Reshaping a nanobody against an actinomycete Rieske subunit

The starting design is a 118-residue nanobody, modelled against one patch of its target, the Rieske iron-sulfur subunit of the cytochrome bc1 complex from Actinomycetes. Every structure here, and every increase, decrease or neutral effect, is a computational estimate rather than a measurement.

Target: MNARRRTVLSAGAAALVTGCGSSGGGGGGESSPPASGGAELTRTSEIPVGGGTIFEDRKVVVTQPAAGEFKAFSAVCTHAGCIVSSVAEGTIDCACHGSRFSVEDGAVEQGPATRPLPAERITVEGGSIRLA

Starting nanobody: QVQLQESGGGLVQAGGSLRLSCAASGSISSDNFMGWYRQAPGKEREFVAAIDWGGVTYYADSVKGRFTISRDNAKNTVYLQMNSLKPEDTAVYYCAVTDIARPGLRYWGQGTQVTVSS

Predicted complex (target, then binder):
Amino acid sequence: MNARRRTVLSAGAAALVTGCGSSGGGGGGESSPPASGGAELTRTSEIPVGGGTIFEDRKVVVTQPAAGEFKAFSAVCTHAGCIVSSVAEGTIDCACHGSRFSVEDGAVEQGPATRPLPAERITVEGGSIRLA
Amino acid sequence: QVQLQESGGGLVQAGGSLRLSCAASGSISSDNFMGWYRQAPGKEREFVAAIDWGGVTYYADSVKGRFTISRDNAKNTVYLQMNSLKPEDTAVYYCAVTDIARPGLRYWGQGTQVTVSS
């Protein structure tokens, strides 16, 4: 039995705008699927100051350019799609062809890549870092 | 906002020790990093050490094993114990506080001189 199936159209309510369908078809904002509940990606203690940590299974690199300042980027190199291999000396390095990206904003610092690493949204609270 | 007062700098011979302190006053969230940076003449300011509210510590490689950072949360004060000092540690040392709840917001002290003579 489906309580939602009671198509209760009372006869006798003429000027009634019953609710849903504010926009025809194509305009609805299907809100994005619920984000994960913020499963913990890592702890702040796992991210070196001036460096970063690569999470290969999630294809994300998290950086700490300055103490208490955390950022995240796609770990997928924009040149040929390799996963970046290390973070050292202020850059995120891809070993496939030698591309390097800034730990601060993902900008290309050394080609052959020509596009920055896309930013990933994170939240930082209580020593926990979560993908948003 | 937040004001930072450093103390404990001075002149010391190589191999000696100093203890720096920095007291924070004003309104900061409980989820913060306190730490130290330094700048030698003609060089960029560089990270030295940091500690979060929960006591997790971070050190630059150049000071690891010689310097110890600690904090007293009741006094909003961070300390840097500097042992086995080298002439290369000569710099102005700056206290910094980063409020994680307000990303990109960092407060700086005015600095305290540390001079290590050989």
């Amino acid at each position: 039995m489906n309580a939602r199936r009671r198509t209760v159209l009372s006869a006798g309510a003429a000027a009634l705008v019953t609710g849903c369908g504010s926009s025809g078809g194509g305009g609805g904002g299907e809100s994005s699927p619920p984000a994960s509940g913020g499963a913990e990606l890592t702890r702040t203690s796992e991210i070196p100051v001036g460096g970063g940590t690569i999470f290969e299974d999630r294809k994300v690199v998290v950086t700490q350019p300055a103490a208490g300042e955390f950022k995240a980027f796609s770990a997928v190199c924009t040149h040929a799609g390799c996963i970046v291999s290390s973070v050292a000396e202020g850059t995120i390095d891809c070993a496939c062809h030698g591309s390097r990206f800034s730990v601060e904003d993902g900008a290309v610092e050394q080609g052959p890549a020509t596009r920055p690493l896309p930013a990933e949204r994170i939240t930082v609270e209580g020593g926990s870092i979560r993908l948003a | 906002q937040v004001q930072l007062q450093e103390s404990g700098g001075g002149l010391v011979q190589a191999g000696g020790s100093l203890r720096l302190s920095c007291a924070a006053s004003g309104s900061i969230s409980s989820d913060n990093f306190m730490g130290w940076y330094r700048q030698a003449p003609g060089k960029e300011r560089e990270f030295v050490a940091a500690i979060d509210w929960g006591g997790v510590t971070y050190y630059a490689d150049s000071v690891k094993g010689r310097f110890t950072i600690s904090r007293d949360n009741a006094k909003n004060t961070v300390y840097l114990q500097m042992n086995s000092l080298k002439p290369e540690d000569t710099a102005v040392y700056y206290c910094a506080v980063t409020d994680i709840a307000r990303p990109g917001l960092r407060y700086w002290g005015q600095g305290t001189q540390v001079t290590v003579s050989s």

Numbering runs sequentially along each chain and follows no antibody scheme. The nanobody's Phe33, Tyr37 and Thr98 gather around the target loop containing Ala67, Gly68 and Phe70, with Tyr37 and Thr98 hydrogen-bonding to the Ala67 backbone. Its Phe47, Val56 and Tyr58 cover the target's stretch from Thr44 to Val49. Its Ile100 rests on target Val124, and its Asp31 hydrogen-bonds to the backbone of target Gly126. This is the first working design, against which candidates are compared until one replaces it.

1. What does p.Phe33Val do in CDR1, where the phenyl ring lies against the target's Ala67, Gly68 and Phe70? Prediction: the candidate underperforms in silico. Valine keeps Ala67 and Gly68 but loses Phe70, and the pose shifts, taking the binder's Tyr58 off its packing with target Ser45. The short side chain probably cannot span the surface that the ring covers.

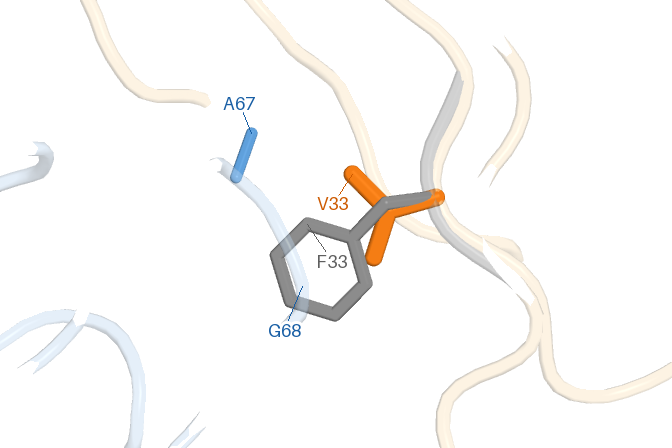
The p.Phe33Val mutation by target Ala67 and Gly68, with the old binder laid onto the new pose; close-ups show the old side chain gray, the new one orange and target residues blue. In every panel, a dashed line is a polar contact in that particular model; the description keeps to bonds found in a majority of the models.

2. In CDR3, Ile100 leans on the target's strand residue Val124. How does p.Ile100Tyr fare? Prediction: a large loss. The candidate has no reliable placement, so its contacts cannot be read. A broad, rigid ring may be hard to accommodate here.

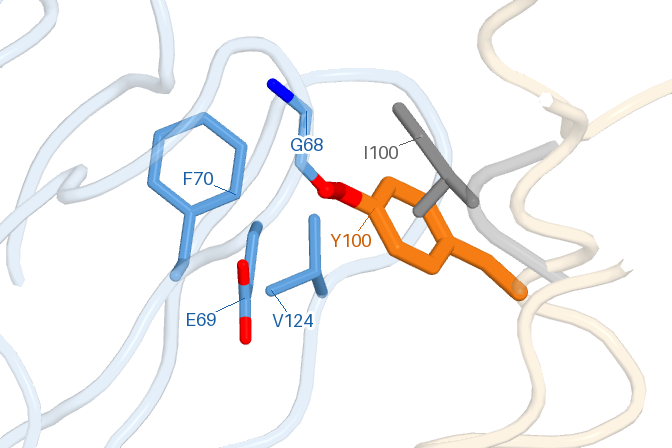
The p.Ile100Tyr mutation with target Gly68, Glu69, Phe70 and Val124.

3. What if p.Phe33Leu puts leucine where the ring meets target Ala67, Gly68 and Phe70? Prediction: binding is greatly reduced in the model, and the pose becomes uncertain. Leucine is larger than valine yet fares worse, which suggests that shape matters beyond hydrophobic bulk.

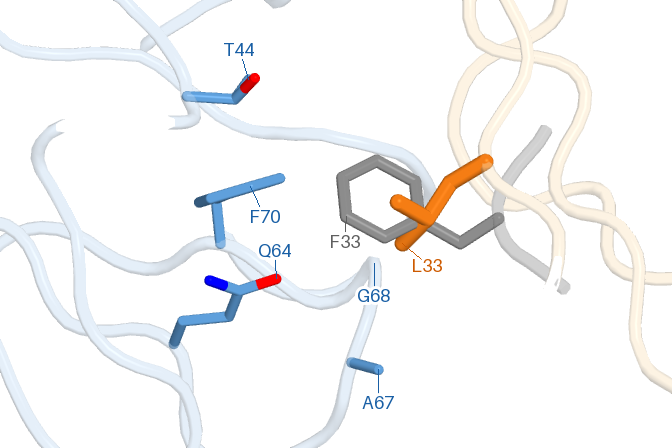
The p.Phe33Leu mutation near target Ala67, Gly68 and Phe70.

4. And p.Phe33Tyr, which adds a hydroxyl to the ring touching those same three target residues? Prediction: computed affinity decreases sharply, with no dependable pose. The hydroxyl may lack room or a polar partner. Together, the three substitutions point to a close fit for phenylalanine itself.

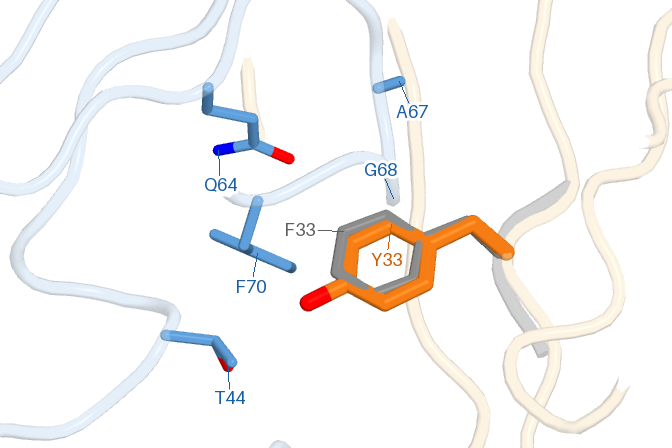
The p.Phe33Tyr variant laid onto the earlier pose, near target Ala67, Gly68 and Phe70.

5. Thr98 in CDR3 hydrogen-bonds to the backbone of target Ala67 and sits against Gly68. What follows when p.Thr98Ser removes its methyl group? Prediction: a loss. Serine retains the hydrogen bond but gives up the Gly68 contact. Glycine has no side chain to shield its backbone, so even a methyl may pack usefully there.

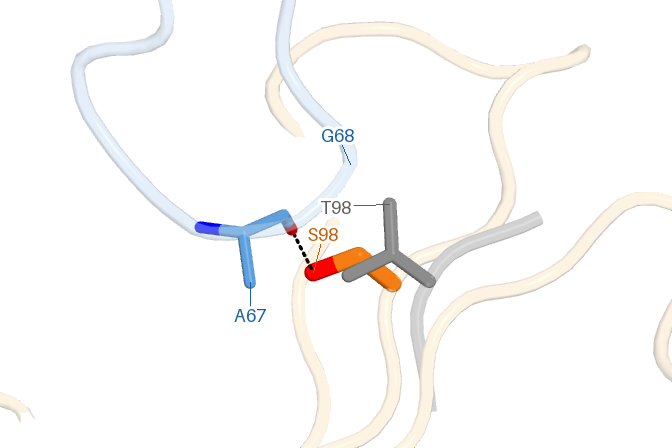
The p.Thr98Ser mutation beside target Ala67 and Gly68.

6. What about p.Thr98Ile, which keeps the branching but replaces the hydroxyl of the residue bound to target Ala67 and Gly68? Prediction: this candidate underperforms badly in silico, and its position on the target is unresolved. Isoleucine is bulkier and has no side-chain hydrogen bond to offer, so the site seems to favor threonine's combination of hydroxyl and methyl.

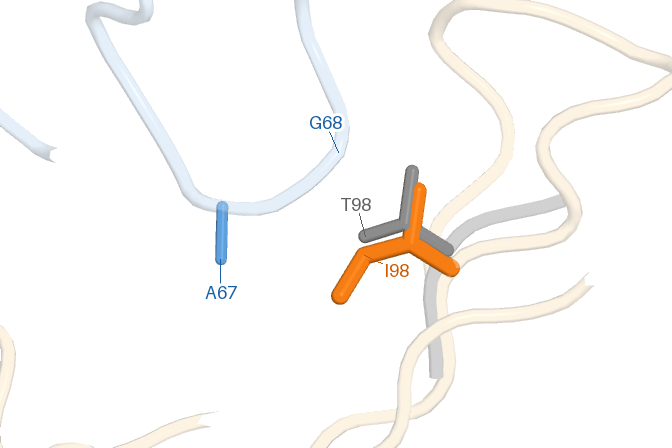
The p.Thr98Ile mutation beside target Ala67 and Gly68.

7. Ala50 in CDR2 only grazes target Ala67. What comes of enlarging it with p.Ala50Tyr? Prediction: modelled affinity decreases steeply, and no trustworthy arrangement emerges. Crowding is a plausible cause, since a light contact need not mean there is space for a ring.

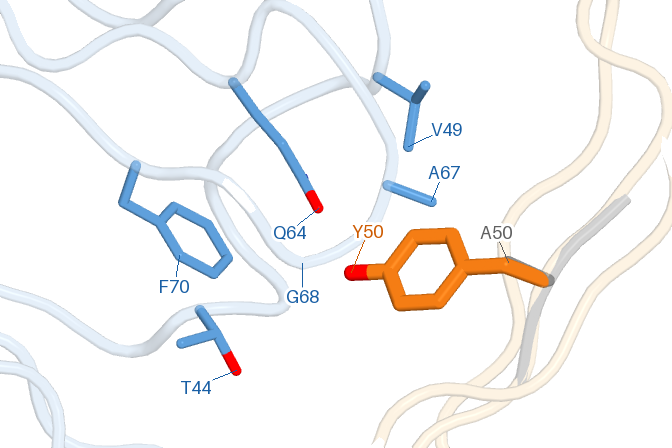
The p.Ala50Tyr variant laid onto the earlier pose, near target Val49, Gln64 and Ala67.

8. Also in CDR2, Asp52 brushes target Thr44. How does p.Asp52Trp change matters? Prediction: a large loss, without a settled pose. The mutation removes a charge and adds a bulky indole at once, and no contacts are available to tell which matters.

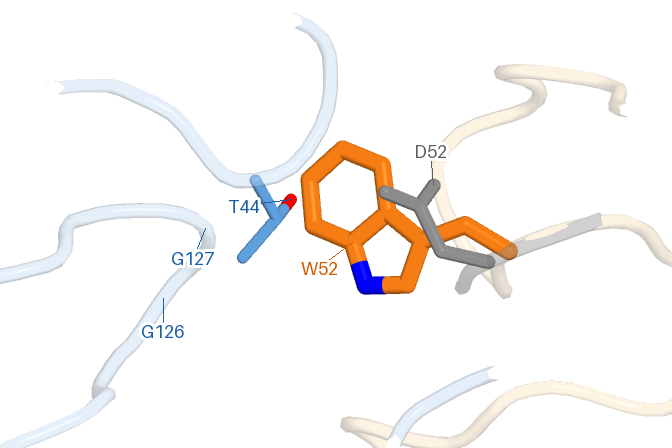
The p.Asp52Trp mutation with target Thr44, Gly126 and Gly127.

9. Arg106 in CDR3 makes only glancing contact with target Ala66 and Glu69. What is the effect of p.Arg106Ser? Prediction: binding is essentially unchanged in silico. Serine makes no lasting contact with the target, so arginine apparently contributes little in this pose.

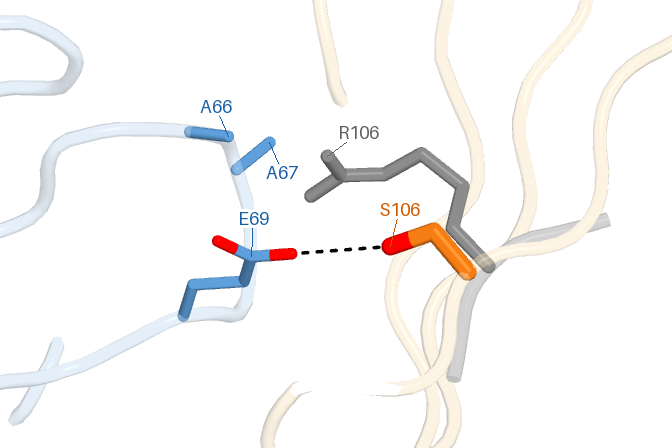
The p.Arg106Ser mutation with target Ala66, Ala67 and Glu69.

10. Suppose p.Arg106Asn instead puts an amide where arginine skims target Ala66 and Glu69? Prediction: computed affinity stays about level. Asparagine just reaches Glu69, again suggesting a peripheral position. Neither substitution is kept, and the starting sequence remains the working design.

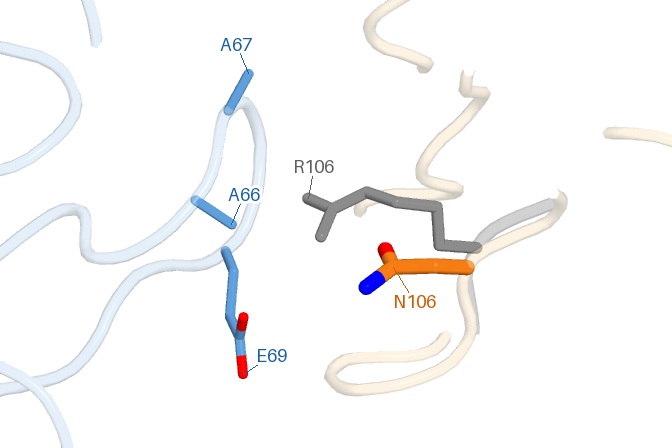
The p.Arg106Asn mutation with target Ala66, Ala67 and Glu69.

11. Tyr58 in CDR2 packs against target Ser45 and Val49 and hydrogen-bonds to the backbone of Thr44 and Ser45, in a short helix. What happens when p.Tyr58Phe deletes its hydroxyl? Prediction: a gain, and this candidate becomes the working design. The hydrogen bonds disappear while the ring keeps both packing partners. Perhaps those bonds do not repay the cost of taking the hydroxyl out of water.

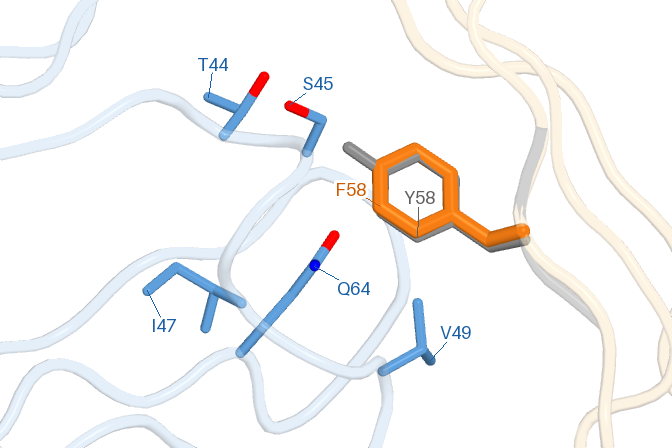
The p.Tyr58Phe mutation near target Thr44, Ser45 and Val49.

12. With Phe58 now resting on target Ser45 and Val49, where does p.Phe58Leu lead? Prediction: it underperforms by a wide margin in silico and cannot be placed with confidence. Leucine is hydrophobic too, so the likely deficit is the broad, flat face of an aromatic ring. Phe58 stays.

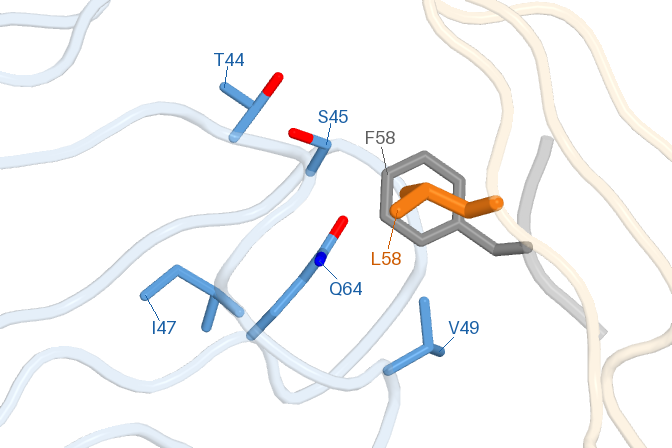
The p.Phe58Leu mutation near target Thr44, Ser45 and Val49.

13. What does p.Ile100Arg do, putting a long, charged side chain in place of the isoleucine on target Val124? Prediction: modelled affinity increases, and the working design now carries Phe58 and Arg100. Arginine keeps Val124, adds packing on Gly68 and hydrogen-bonds to the Gly68 backbone. The pose shifts, and binder Asp31 loses its bond to target Gly126. Unlike tyrosine, arginine pairs a flexible hydrocarbon stem with a polar tip, which probably lets it serve both sites.

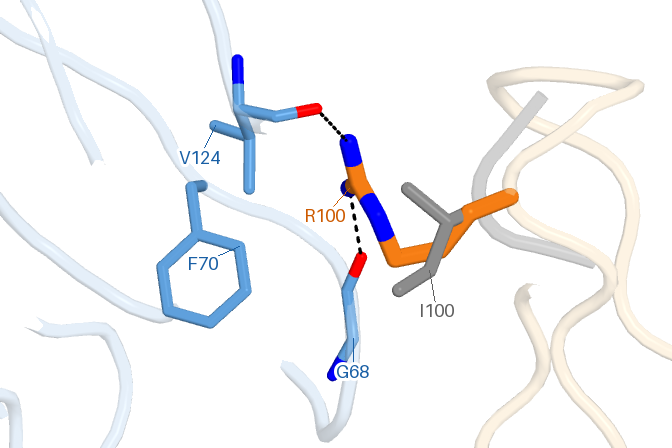
The p.Ile100Arg mutation with target Gly68, Phe70 and Val124, the old binder laid onto the new pose.

14. How does p.Phe33Val behave in this background, again replacing the ring that meets target Ala67, Gly68 and Phe70? Prediction: a large loss, this time with no credible pose. The two adopted mutations do not appear to relieve the dependence on Phe33.

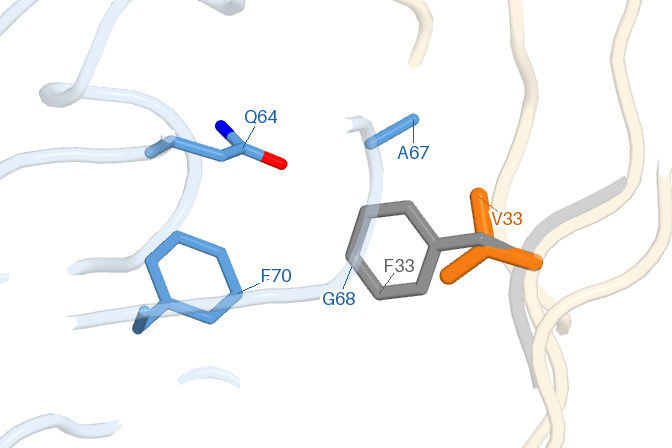
The p.Phe33Val variant laid onto the earlier pose, near target Ala67, Gly68 and Phe70.

15. Arg100 touches target Val124 and both packs and hydrogen-bonds at Gly68. What results from p.Arg100Tyr? Prediction: computed binding is strongly reduced, and the placement is doubtful. Tyrosine now trails both isoleucine and arginine, consistent with a site better suited to an aliphatic chain than to this ring.

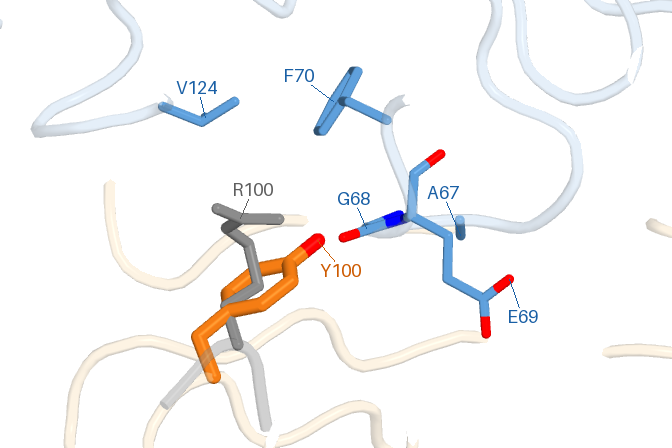
The p.Arg100Tyr variant laid onto the earlier pose, near target Gly68, Phe70 and Val124.

16. In the current pose, Phe58 lies against target Thr44, Ser45 and Val49. What does the larger ring system of p.Phe58Trp bring? Prediction: the candidate outperforms the working design in silico and replaces it. The pose shifts, and tryptophan keeps all three contacts while hydrogen-bonding to the backbone of target Ile47. The indole likely supplies a wide face together with a donor better placed than tyrosine's hydroxyl.

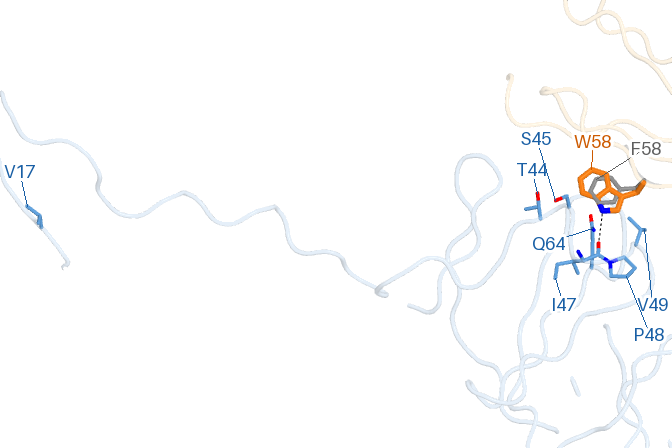
The p.Phe58Trp mutation near target Thr44, Ser45, Ile47 and Val49.

17. With Trp58 and Arg100 in place, what does p.Thr98Ile do to the residue that bonds to target Ala67 and packs against Gly68? Prediction: modelled affinity decreases, though less severely than with this mutation earlier. Isoleucine only just touches Ala67, and both the hydrogen bond and the Gly68 packing are gone. That supports a role for the small hydroxyl-bearing side chain, and Thr98 stays.

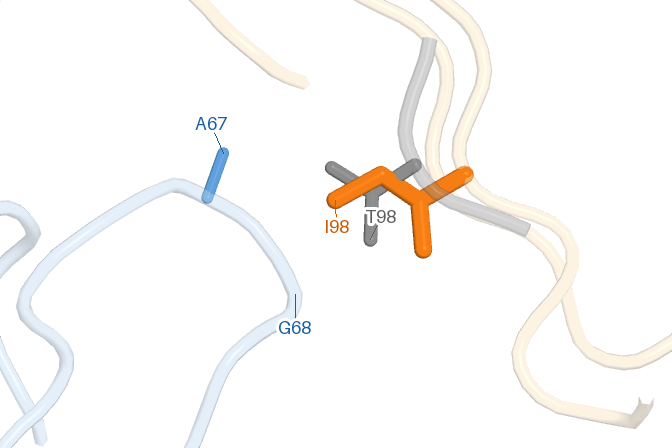
The p.Thr98Ile mutation beside target Ala67 and Gly68.

The best design overall is candidate 16, p.Tyr58Trp + p.Ile100Arg relative to the start. It shows a large predicted gain over the starting nanobody, and its interface is modelled with confidence.

Final nanobody: QVQLQESGGGLVQAGGSLRLSCAASGSISSDNFMGWYRQAPGKEREFVAAIDWGGVTWYADSVKGRFTISRDNAKNTVYLQMNSLKPEDTAVYYCAVTDRARPGLRYWGQGTQVTVSS

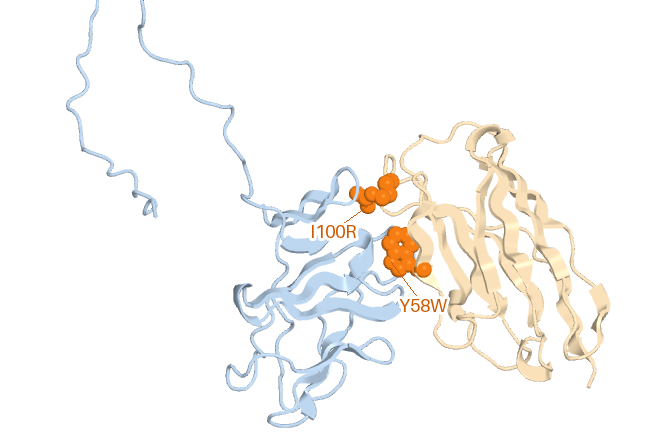
The whole final complex, with the target pale blue, the binder pale orange and the side chains that differ from the start as orange spheres.

What does this target want from a binder? The predictions favor close packing combined with hydrogen bonds to exposed backbone. At the target's Ala67 to Phe70 loop, they favor phenylalanine at binder position 33 and threonine at 98, alongside the unvaried Tyr37. At the target's Thr44 to Val49 stretch, they favor an aromatic at binder position 58, ideally tryptophan, supported by the unvaried Phe47 and Val56. At binder position 100, they favor arginine, which bridges target Gly68 and Val124.

Binder Arg106 is replaceable in the starting pose, but in the final model it packs against target Ala66, hydrogen-bonds to the Ala67 backbone and forms a salt bridge with Glu69, so that tolerance may no longer hold. On the binder, the predictions argue against valine, leucine or tyrosine at 33, serine or isoleucine at 98, leucine at 58, tyrosine at 50 or 100, and tryptophan at 52.